Editing an antibody Fv against a dinitrogenase iron-molybdenum cofactor biosynthesis domain-containing protein

The target, a dinitrogenase iron-molybdenum cofactor biosynthesis domain-containing protein from Spirochaetota: MIRAIATDDKLTVSKVFGRARYFAIFKGDDSEPTFLEGTYAAEHGAGTGAAALLAGQGVQEAIGPEFGPKAQEALIQVGIALTIAKAGTSFAELVQR

The starting Fv, numbered sequentially along each chain: VH: EVQLQQSGAELVRPGALVKLSCKASGFGTWIRKIHWVKQRPEQGLELIGWINLSSLKTIYDPKFQDKASITADTSSNTAYLQLSSLTSEDTAVYYCARRGVYSLAYWGQGTTLTVSS VL: DIKMTQSPSSMSASLGESVTITCKASRDIDGYVSWYQQKPWKSPKTLIYYASTLADGVPSRFSGSGSGQDYSLTISSLESDDTATYYCLQTQSKLVTFGSGTKLELK

Backbone model:
């Protein structure tokens, strides 16, 4: 399964999904994530742009603190499952789930 | 609570074959890699290789490719290290360790293997 | 294949002092280094991961730094319990590589 974690520091879940600085992409059985620059600097539609970015990577599950209505709708439309994890939750904790 | 329980100490003769075990508990679904690490007496840590408990894919350090065979039983979350054609150079403590995101996050207690004539 | 060159191989220091142990990678490893403490007859314990992030339960007198190819572990306010061997590990590549270790003894 290909998963993405919204993050600002490459260690913990970001404060917001659509304005995250990075997305940590966990592919297959890889232990190290790859990092994509987020859509944090977008003037409009950061959440929708994030959904498109993740869809382009084949992401099946997005992990973030809370998803705004437009980000949520966009992720559902592209078939990406949403998982809520509290802002600041560490990657170390998440990968044990 | 992630735990790695390794099999007990082994005393074997040269030329023999041995199979060591590492049972993991508290596993999630994300990172399921078990690494095997060798440490000779008074020496450093060396990677032997690792196995993914989901795909059963293995990776070996070239130094150990003809010495070690790493397998697993996914139903019991147990990894195995088989060592063949044993010599005194194989006398060591063997650790299993679970891979985390940026480290070998959890370690077993180690299994002492002594190869003696 | 990434080589980790760790130094020094051994050192002695007094209680309360600070020491620094270094690891140099043969190429850029982008902060993918972790540091381990191993006491005699014990399994390694993670101290630092991702170059500078302190592992849970580890005292703040341990710190990590570095970037690119050059990384270090600093232990301040040394205590007798810090007598151990310390290892770096790179995880940039699929074949993770340990440094050769640094034996630290307290006087």
């Amino acid at each position: 399964m290909i998963r993405a974690i919204a993050t600002d520091d490459k260690l913990t879940v970001s404060k917001v999904f659509g304005r995250a600085r990075y997305f940590a992409i966990f592919k297959g059985d890889d232990s190290e994530p790859t990092f994509l620059e987020g859509t944090y600097a977008a003037e409009h539609g950061a959440g929708t742009g994030a959904a498109a970015l993740l869809a382009g990577q084949g992401v099946q599950e997005a992990i973030g603190p809370e998803f705004g209505p437009k980000a949520q709708e966009a992720l559902i439309q592209v078939g990406i499952a949403l998982t809520i994890a509290k802002a600041g939750t560490s990657f170390a904790e998440l990968v044990q789930r | 609570e992630v735990q790695l329980q390794q099999s007990g100490a082994e005393l074997v003769r040269p030329g023999a074959l041995v199979k060591l075990s590492c049972k993991a508990s508290g596993f999630g679904t994300w990172i399921r890699k078990i690494h095997w690490v060798k440490q000779r007496p008074e020496q450093g840590l060396e990677l032997i290789g690792w196995i993914n408990l989901s795909s059963l894919k293995t990776i070996y350090d070239p130094k150990f490719q003809d010495k070690a065979s790493i397998t697993a039983d996914t139903s019991s979350n147990t990894a195995y290290l088989q060592l063949s054609s044993l010599t005194s150079e194989d006398t060591a403590v063997y650790y299993c360790a679970r891979r985390g995101v940026y480290s070998l996050a959890y370690w077993g207690q180690g299994t002492t293997l002594t190869v003696s004539s | 294949d990434i080589k980790m060159t760790q130094s020094p191989s051994s050192m002695s220091a007094s209680l309360g002092e600070s020491v620094t142990i270094t690891c140099k990678a043969s190429r850029d490893i982008d902060g993918y280094v972790s540091w381990y403490q191993q006491k005699p007859w014990k399994s390694p314990k993670t101290l630092i991961y991702y170059a500078s992030t302190l592992a849970d339960g580890v005292p703040s007198r341990f710190s990590g730094s570095g970037s690119g190819q050059d990384y270090s572990l600093t232990i301040s306010s040394l205590e007798s319990d810090d007598t151990a061997t310390y290892y770096c590990l790179q995880t940039q590549s699929k074949l993770v590589t340990f440094g050769s270790g640094t034996k630290l003894e307290l006087k």

All structures and binding outcomes here are computed predictions, and none has been measured.

1. Does heavy-chain p.Arg99Ser, in CDR-H3, weaken or strengthen binding to the target? Prediction: it strengthens binding. Arginine lies against target Ser31 and forms a salt bridge with Glu32, whereas serine only grazes Ser31. Heavy-chain Thr29 and Lys33 also lose hydrogen bonds. In exchange, target Glu32 gains a backbone hydrogen bond from heavy-chain Tyr102 and contact with light-chain Thr91. The smaller side chain may let these neighbours settle closer. This candidate becomes the incumbent.

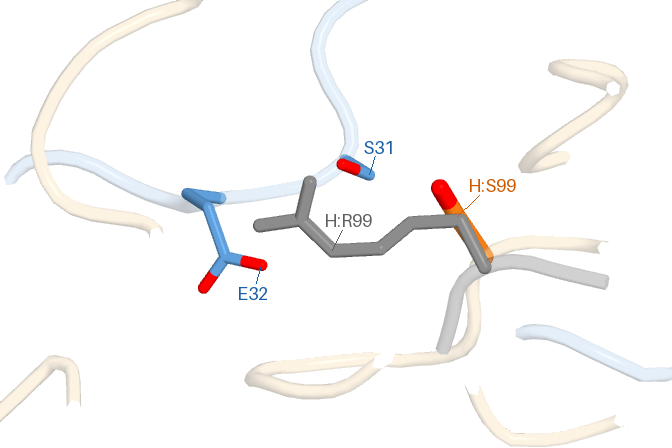
Heavy-chain p.Arg99Ser beside target Ser31 and Glu32, with the old side chain gray, the new one orange and target residues blue. In every panel, a dashed line is a polar contact in that particular model; the text counts only contacts that most of the models share.

2. Does heavy-chain p.Arg98Tyr, in CDR-H3, affect how the Fv binds? Prediction: it seems to, and binding weakens. Arginine hydrogen-bonds to Gln96 on the target's helix. Tyrosine finds no lasting contact, and heavy-chain Tyr106 comes away from Gln96 too. A rigid ring probably cannot stand in for arginine's long, flexible hydrogen-bond donor. The incumbent stays.

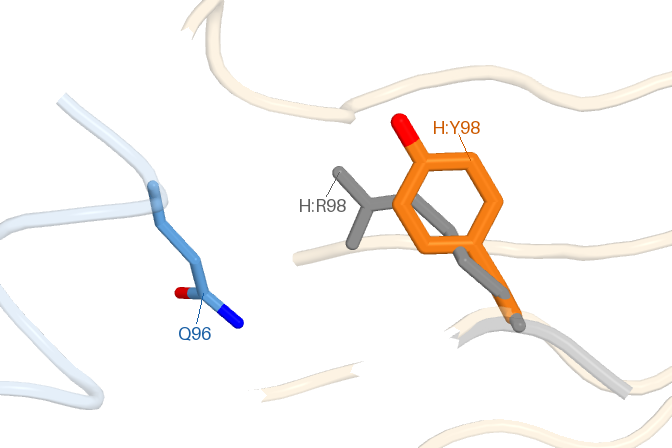
Heavy-chain p.Arg98Tyr with target Gln96.

3. If the Fv carried heavy-chain p.Lys33Ile, in CDR-H1, would its binding get stronger? Prediction: yes, it would. Having lost its hydrogen bonds in candidate 1, lysine merely brushes target Asp29, Asp30 and Ser31. Isoleucine rests against Ser31, and heavy-chain Ile31 gains contact with target Phe26, although heavy-chain Asn52 stops packing against Asp29. A compact nonpolar group seems to fit better than a charge with no firm partner. The edit is carried forward.

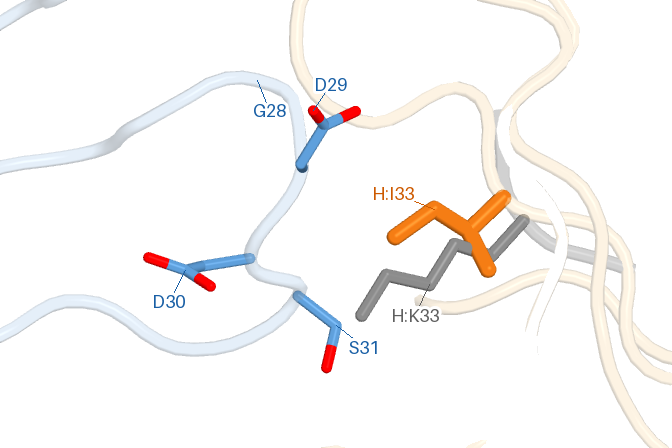
Heavy-chain p.Lys33Ile beside target Gly28, Asp29, Asp30 and Ser31.

4. Should the candidate with heavy-chain p.Val101Tyr, in CDR-H3, bind worse than the incumbent? Prediction: yes, far worse. Valine nestles among target Phe26, Pro33, Phe91 and Val95. With tyrosine the pose shifts, and the residue instead meets target Arg3, Leu94 and Arg97 and makes backbone hydrogen bonds with Asp29. Heavy-chain Ile31, Ile33 and Asn52 all lose contacts. The likely explanation is a hydrophobic pocket too small for the ring. Valine stays.

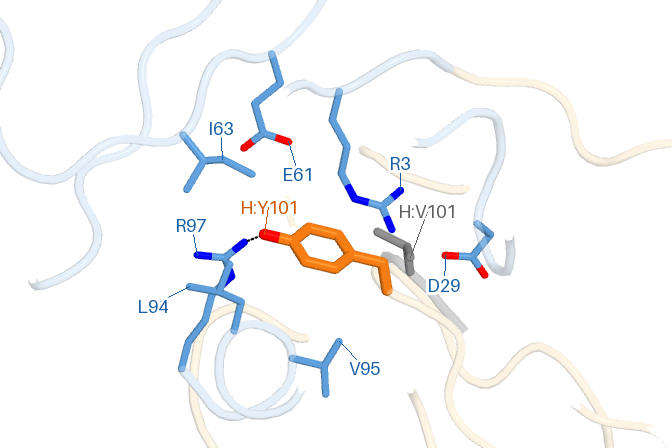
Heavy-chain p.Val101Tyr with target Arg3, Asp29, Leu94 and Arg97, the old binder laid onto the new pose.

5. Is binding weaker or stronger with light-chain p.Tyr50Leu, in CDR-L2? Prediction: weaker. Tyrosine covers both Lys10 and Leu11 in a target loop, but leucine reaches only Leu11. Heavy-chain Val101 also loses touch with target Phe26 and Pro33. The broad ring may both span the loop and help hold CDR-H3 in place. The edit is dropped.

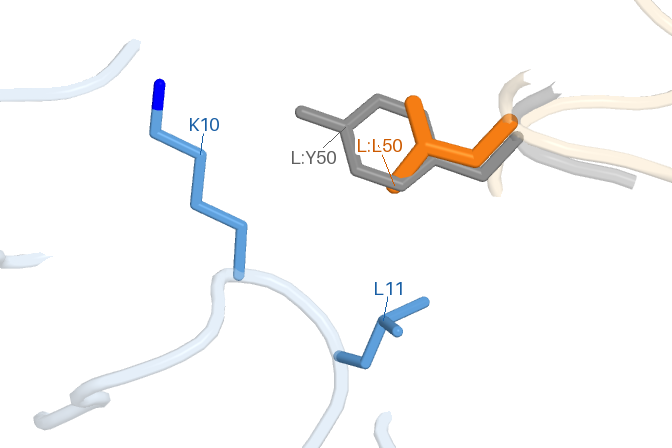
Light-chain p.Tyr50Leu with target Lys10 and Leu11.

6. Does light-chain p.Tyr32Arg, in CDR-L1, make a difference to binding? Prediction: it seems to, and binding improves. Tyrosine leans on target Glu32 and hydrogen-bonds to the backbone of Pro33. Arginine keeps that bond and forms a salt bridge with Glu32, which plausibly explains the gain. The glutamate thus has a positive partner again, now from the light chain. This candidate takes over as the incumbent.

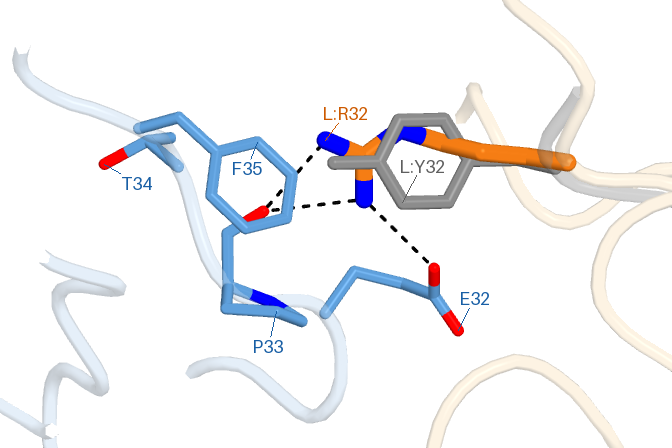
Light-chain p.Tyr32Arg beside target Glu32, Pro33, Thr34 and Phe35.

7. Would heavy-chain p.Asn52Ser, in CDR-H2, make binding stronger? Prediction: no, it would stay about the same. Asparagine hydrogen-bonds to the backbone of target Gly28, while serine touches and hydrogen-bonds to Asp29. Heavy-chain Ile31 loses target Phe26, and heavy-chain Ile33 loses Asp30 and Ser31. Either small, neutral polar residue appears able to find a partner on this loop. The incumbent is unchanged.

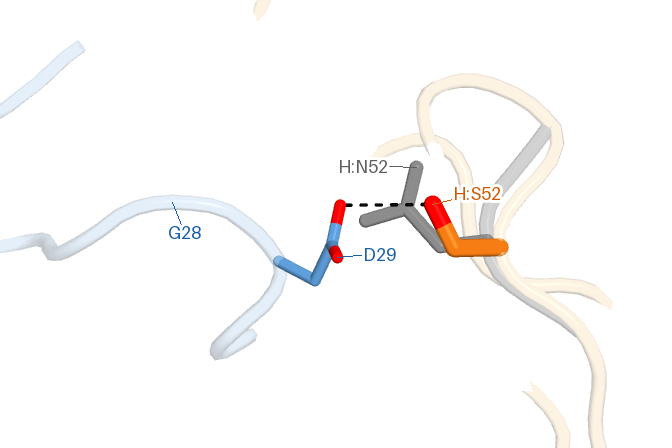
Heavy-chain p.Asn52Ser with target Gly28 and Asp29.

8. Should we expect heavy-chain p.Trp30Val, in CDR-H1, to bind worse than the incumbent? Prediction: yes, worse. Tryptophan spreads across target Arg3, Ile5, Phe26 and Ile63 on the strands and Val95 on the helix. Valine retains only Arg3 and Val95, and heavy-chain Ile31 and Ile33 each lose a contact. Heavy-chain Thr29 gains a hydrogen bond to the backbone of target Arg97, but this apparently cannot repay the lost hydrophobic burial. Tryptophan stays.

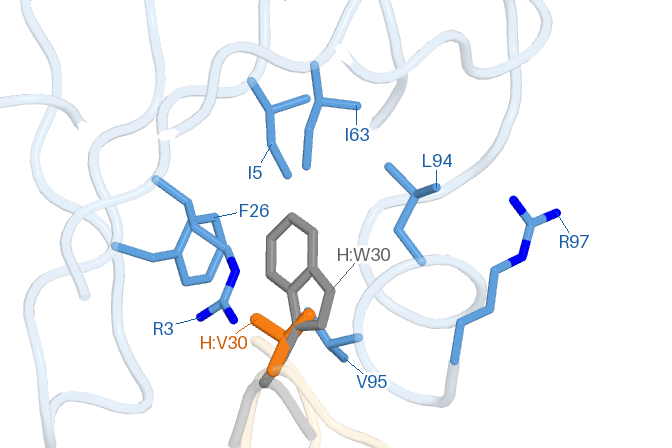
Heavy-chain p.Trp30Val among target Arg3, Ile5, Phe26, Ile63 and Val95.

9. Does heavy-chain p.Asn52Asp, in CDR-H2, weaken or strengthen binding? Prediction: it weakens binding greatly. Asparagine bonds to the backbone of target Gly28, but with aspartate the complex cannot be placed reliably, so there are no new contacts to read. Aspartate resembles asparagine in size, yet it lacks a side-chain donor and brings negative charge toward target Asp29 and Asp30. Since neutral serine is tolerated, these are plausible causes. The incumbent holds.

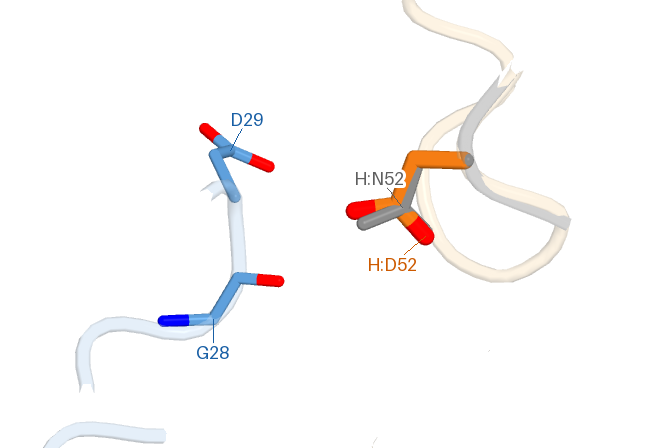
Heavy-chain p.Asn52Asp near target Gly28 and Asp29, the variant laid onto the earlier design's pose.

10. Does light-chain p.Lys94Arg, in CDR-L3, affect binding? Prediction: it doesn't appear to. Both residues form a salt bridge with target Asp30, suggesting that either positive group serves. Heavy-chain Ile31 loses its contact with target Phe26 at no evident cost. Lysine is retained.

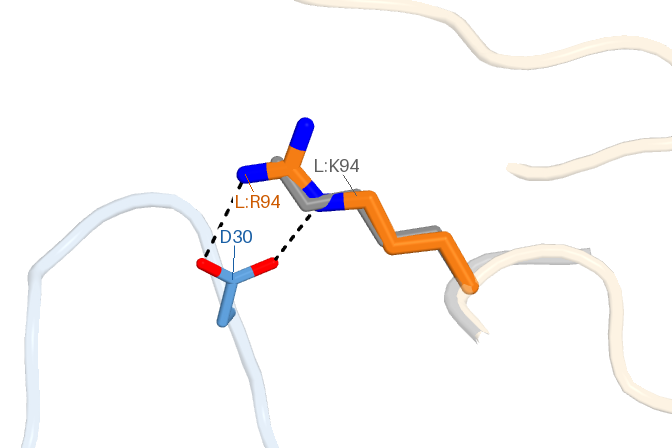
Light-chain p.Lys94Arg with target Asp30.

11. If the Fv carried heavy-chain p.Tyr102Phe, in CDR-H3, would it bind more strongly? Prediction: no, binding would weaken sharply instead. Tyrosine hydrogen-bonds to the backbone of target Lys10, lies against Leu11 and Pro33, and bonds to Glu32 through its own backbone. Phenylalanine keeps none of this, making only a backbone hydrogen bond to Asp29. Light-chain Tyr50 also loses target Lys10, and heavy-chain Ile33 loses Asp30. The two side chains differ only by a hydroxyl, so that group probably anchors the whole arrangement. The edit is discarded.

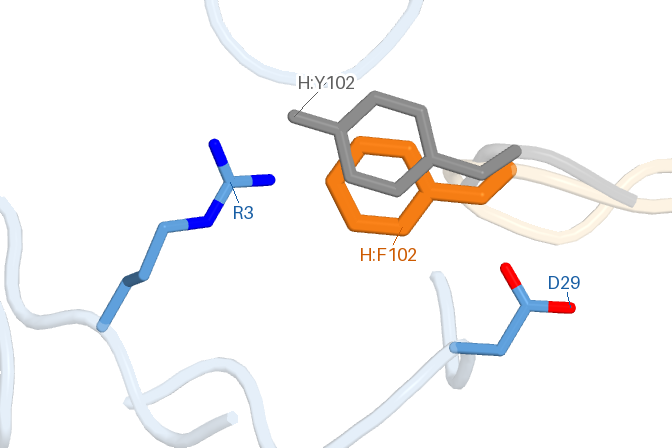
Heavy-chain p.Tyr102Phe with target Arg3 and Asp29, the old binder laid onto the new pose.

12. Should heavy-chain p.Phe27Ile, in CDR-H1, bind worse than the incumbent? Prediction: no, about the same. Both residues only skim target Gln96, so this position seems peripheral. Heavy-chain Asn52 gains a hydrogen bond to target Asp29, while heavy-chain Ile31 and Ile33 lose Phe26 and Ser31, respectively. The incumbent remains.

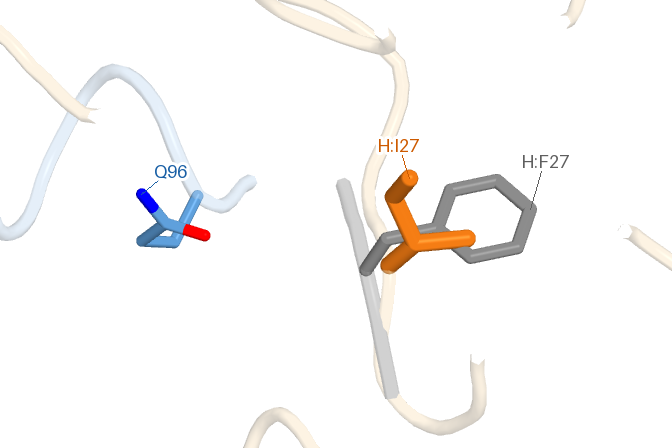
Heavy-chain p.Phe27Ile near target Gln96.

13. Is binding weaker or stronger with light-chain p.Tyr50Phe, in CDR-L2? Prediction: neither; it is steady. Phenylalanine covers target Lys10 and Leu11 as tyrosine does, and heavy-chain Asn52 trades its bond with target Gly28 for one with Asp29. Alongside the leucine result, this suggests that the ring matters here and the hydroxyl is dispensable, unlike at heavy-chain position 102. Tyrosine is kept.

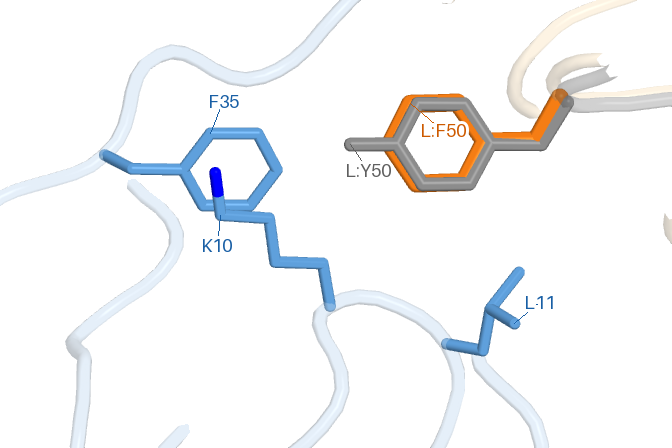
Light-chain p.Tyr50Phe with target Lys10, Leu11 and Phe35.

14. Does light-chain p.Thr53Gln, in CDR-L2, change how the Fv binds? Prediction: not appreciably. Threonine scarcely reaches target Leu11, whereas the longer glutamine rests against it. Heavy-chain Asn52 gains a bond to target Asp29, and heavy-chain Ile31 loses Phe26. Extra contact from a polar side chain at this edge seems to add little. The edit is not adopted.

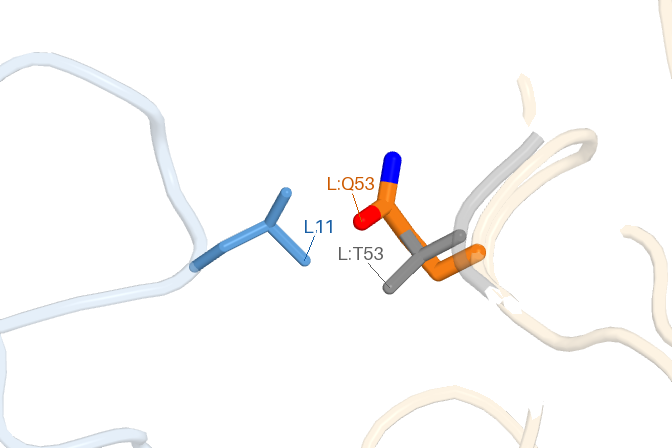
Light-chain p.Thr53Gln with target Leu11.

15. Would heavy-chain p.Leu56Gly, in CDR-H2, strengthen binding? Prediction: no, binding would stay about the same. Neither residue makes a stable contact with the target, which is probably why removing the side chain matters so little. The incumbent stands.

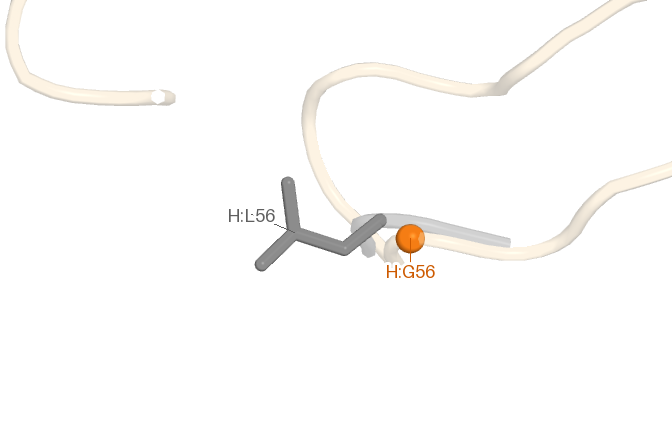
Heavy-chain p.Leu56Gly, with no target residue close enough to be drawn.

The best design overall is candidate 6, which combines heavy-chain p.Arg99Ser and p.Lys33Ile with light-chain p.Tyr32Arg. Its interface is modelled with confidence, and it is predicted to bind far better than the starting Fv.

Its sequence: VH: EVQLQQSGAELVRPGALVKLSCKASGFGTWIRIIHWVKQRPEQGLELIGWINLSSLKTIYDPKFQDKASITADTSSNTAYLQLSSLTSEDTAVYYCARSGVYSLAYWGQGTTLTVSS VL: DIKMTQSPSSMSASLGESVTITCKASRDIDGRVSWYQQKPWKSPKTLIYYASTLADGVPSRFSGSGSGQDYSLTISSLESDDTATYYCLQTQSKLVTFGSGTKLELK

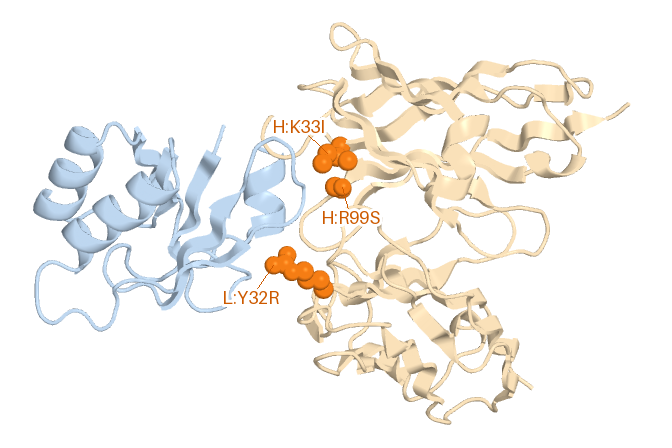
The whole final complex, with the target pale blue, the binder pale orange and the side chains that differ from the start as orange spheres.

What does this target want from a binder? On its hydrophobic surface around Phe26 and Val95, the predictions favor a large aromatic at heavy-chain 30 and a small branched residue at heavy-chain 101. Near target Lys10 and Leu11, they favor tyrosine with its hydroxyl at heavy-chain 102 and an aromatic ring at light-chain 50. Arginine is preferred to tyrosine at heavy-chain 98, near target Gln96.

Along the target's acidic loop from Asp29 to Glu32, placement seems to matter as much as charge. The predictions favor arginine at light-chain 32 for target Glu32 and accept lysine or arginine at light-chain 94 for Asp30. In the heavy chain they prefer uncharged residues: serine at 99, isoleucine at 33, and asparagine or serine at 52. Heavy-chain 27 and 56 and light-chain 53 tolerate the edits tried. The predictions argue against shrinking heavy-chain Trp30 or replacing the ring at light-chain 50 with leucine, and most strongly against a bulky ring at heavy-chain 101, a missing hydroxyl at heavy-chain 102 or a negative charge at heavy-chain 52.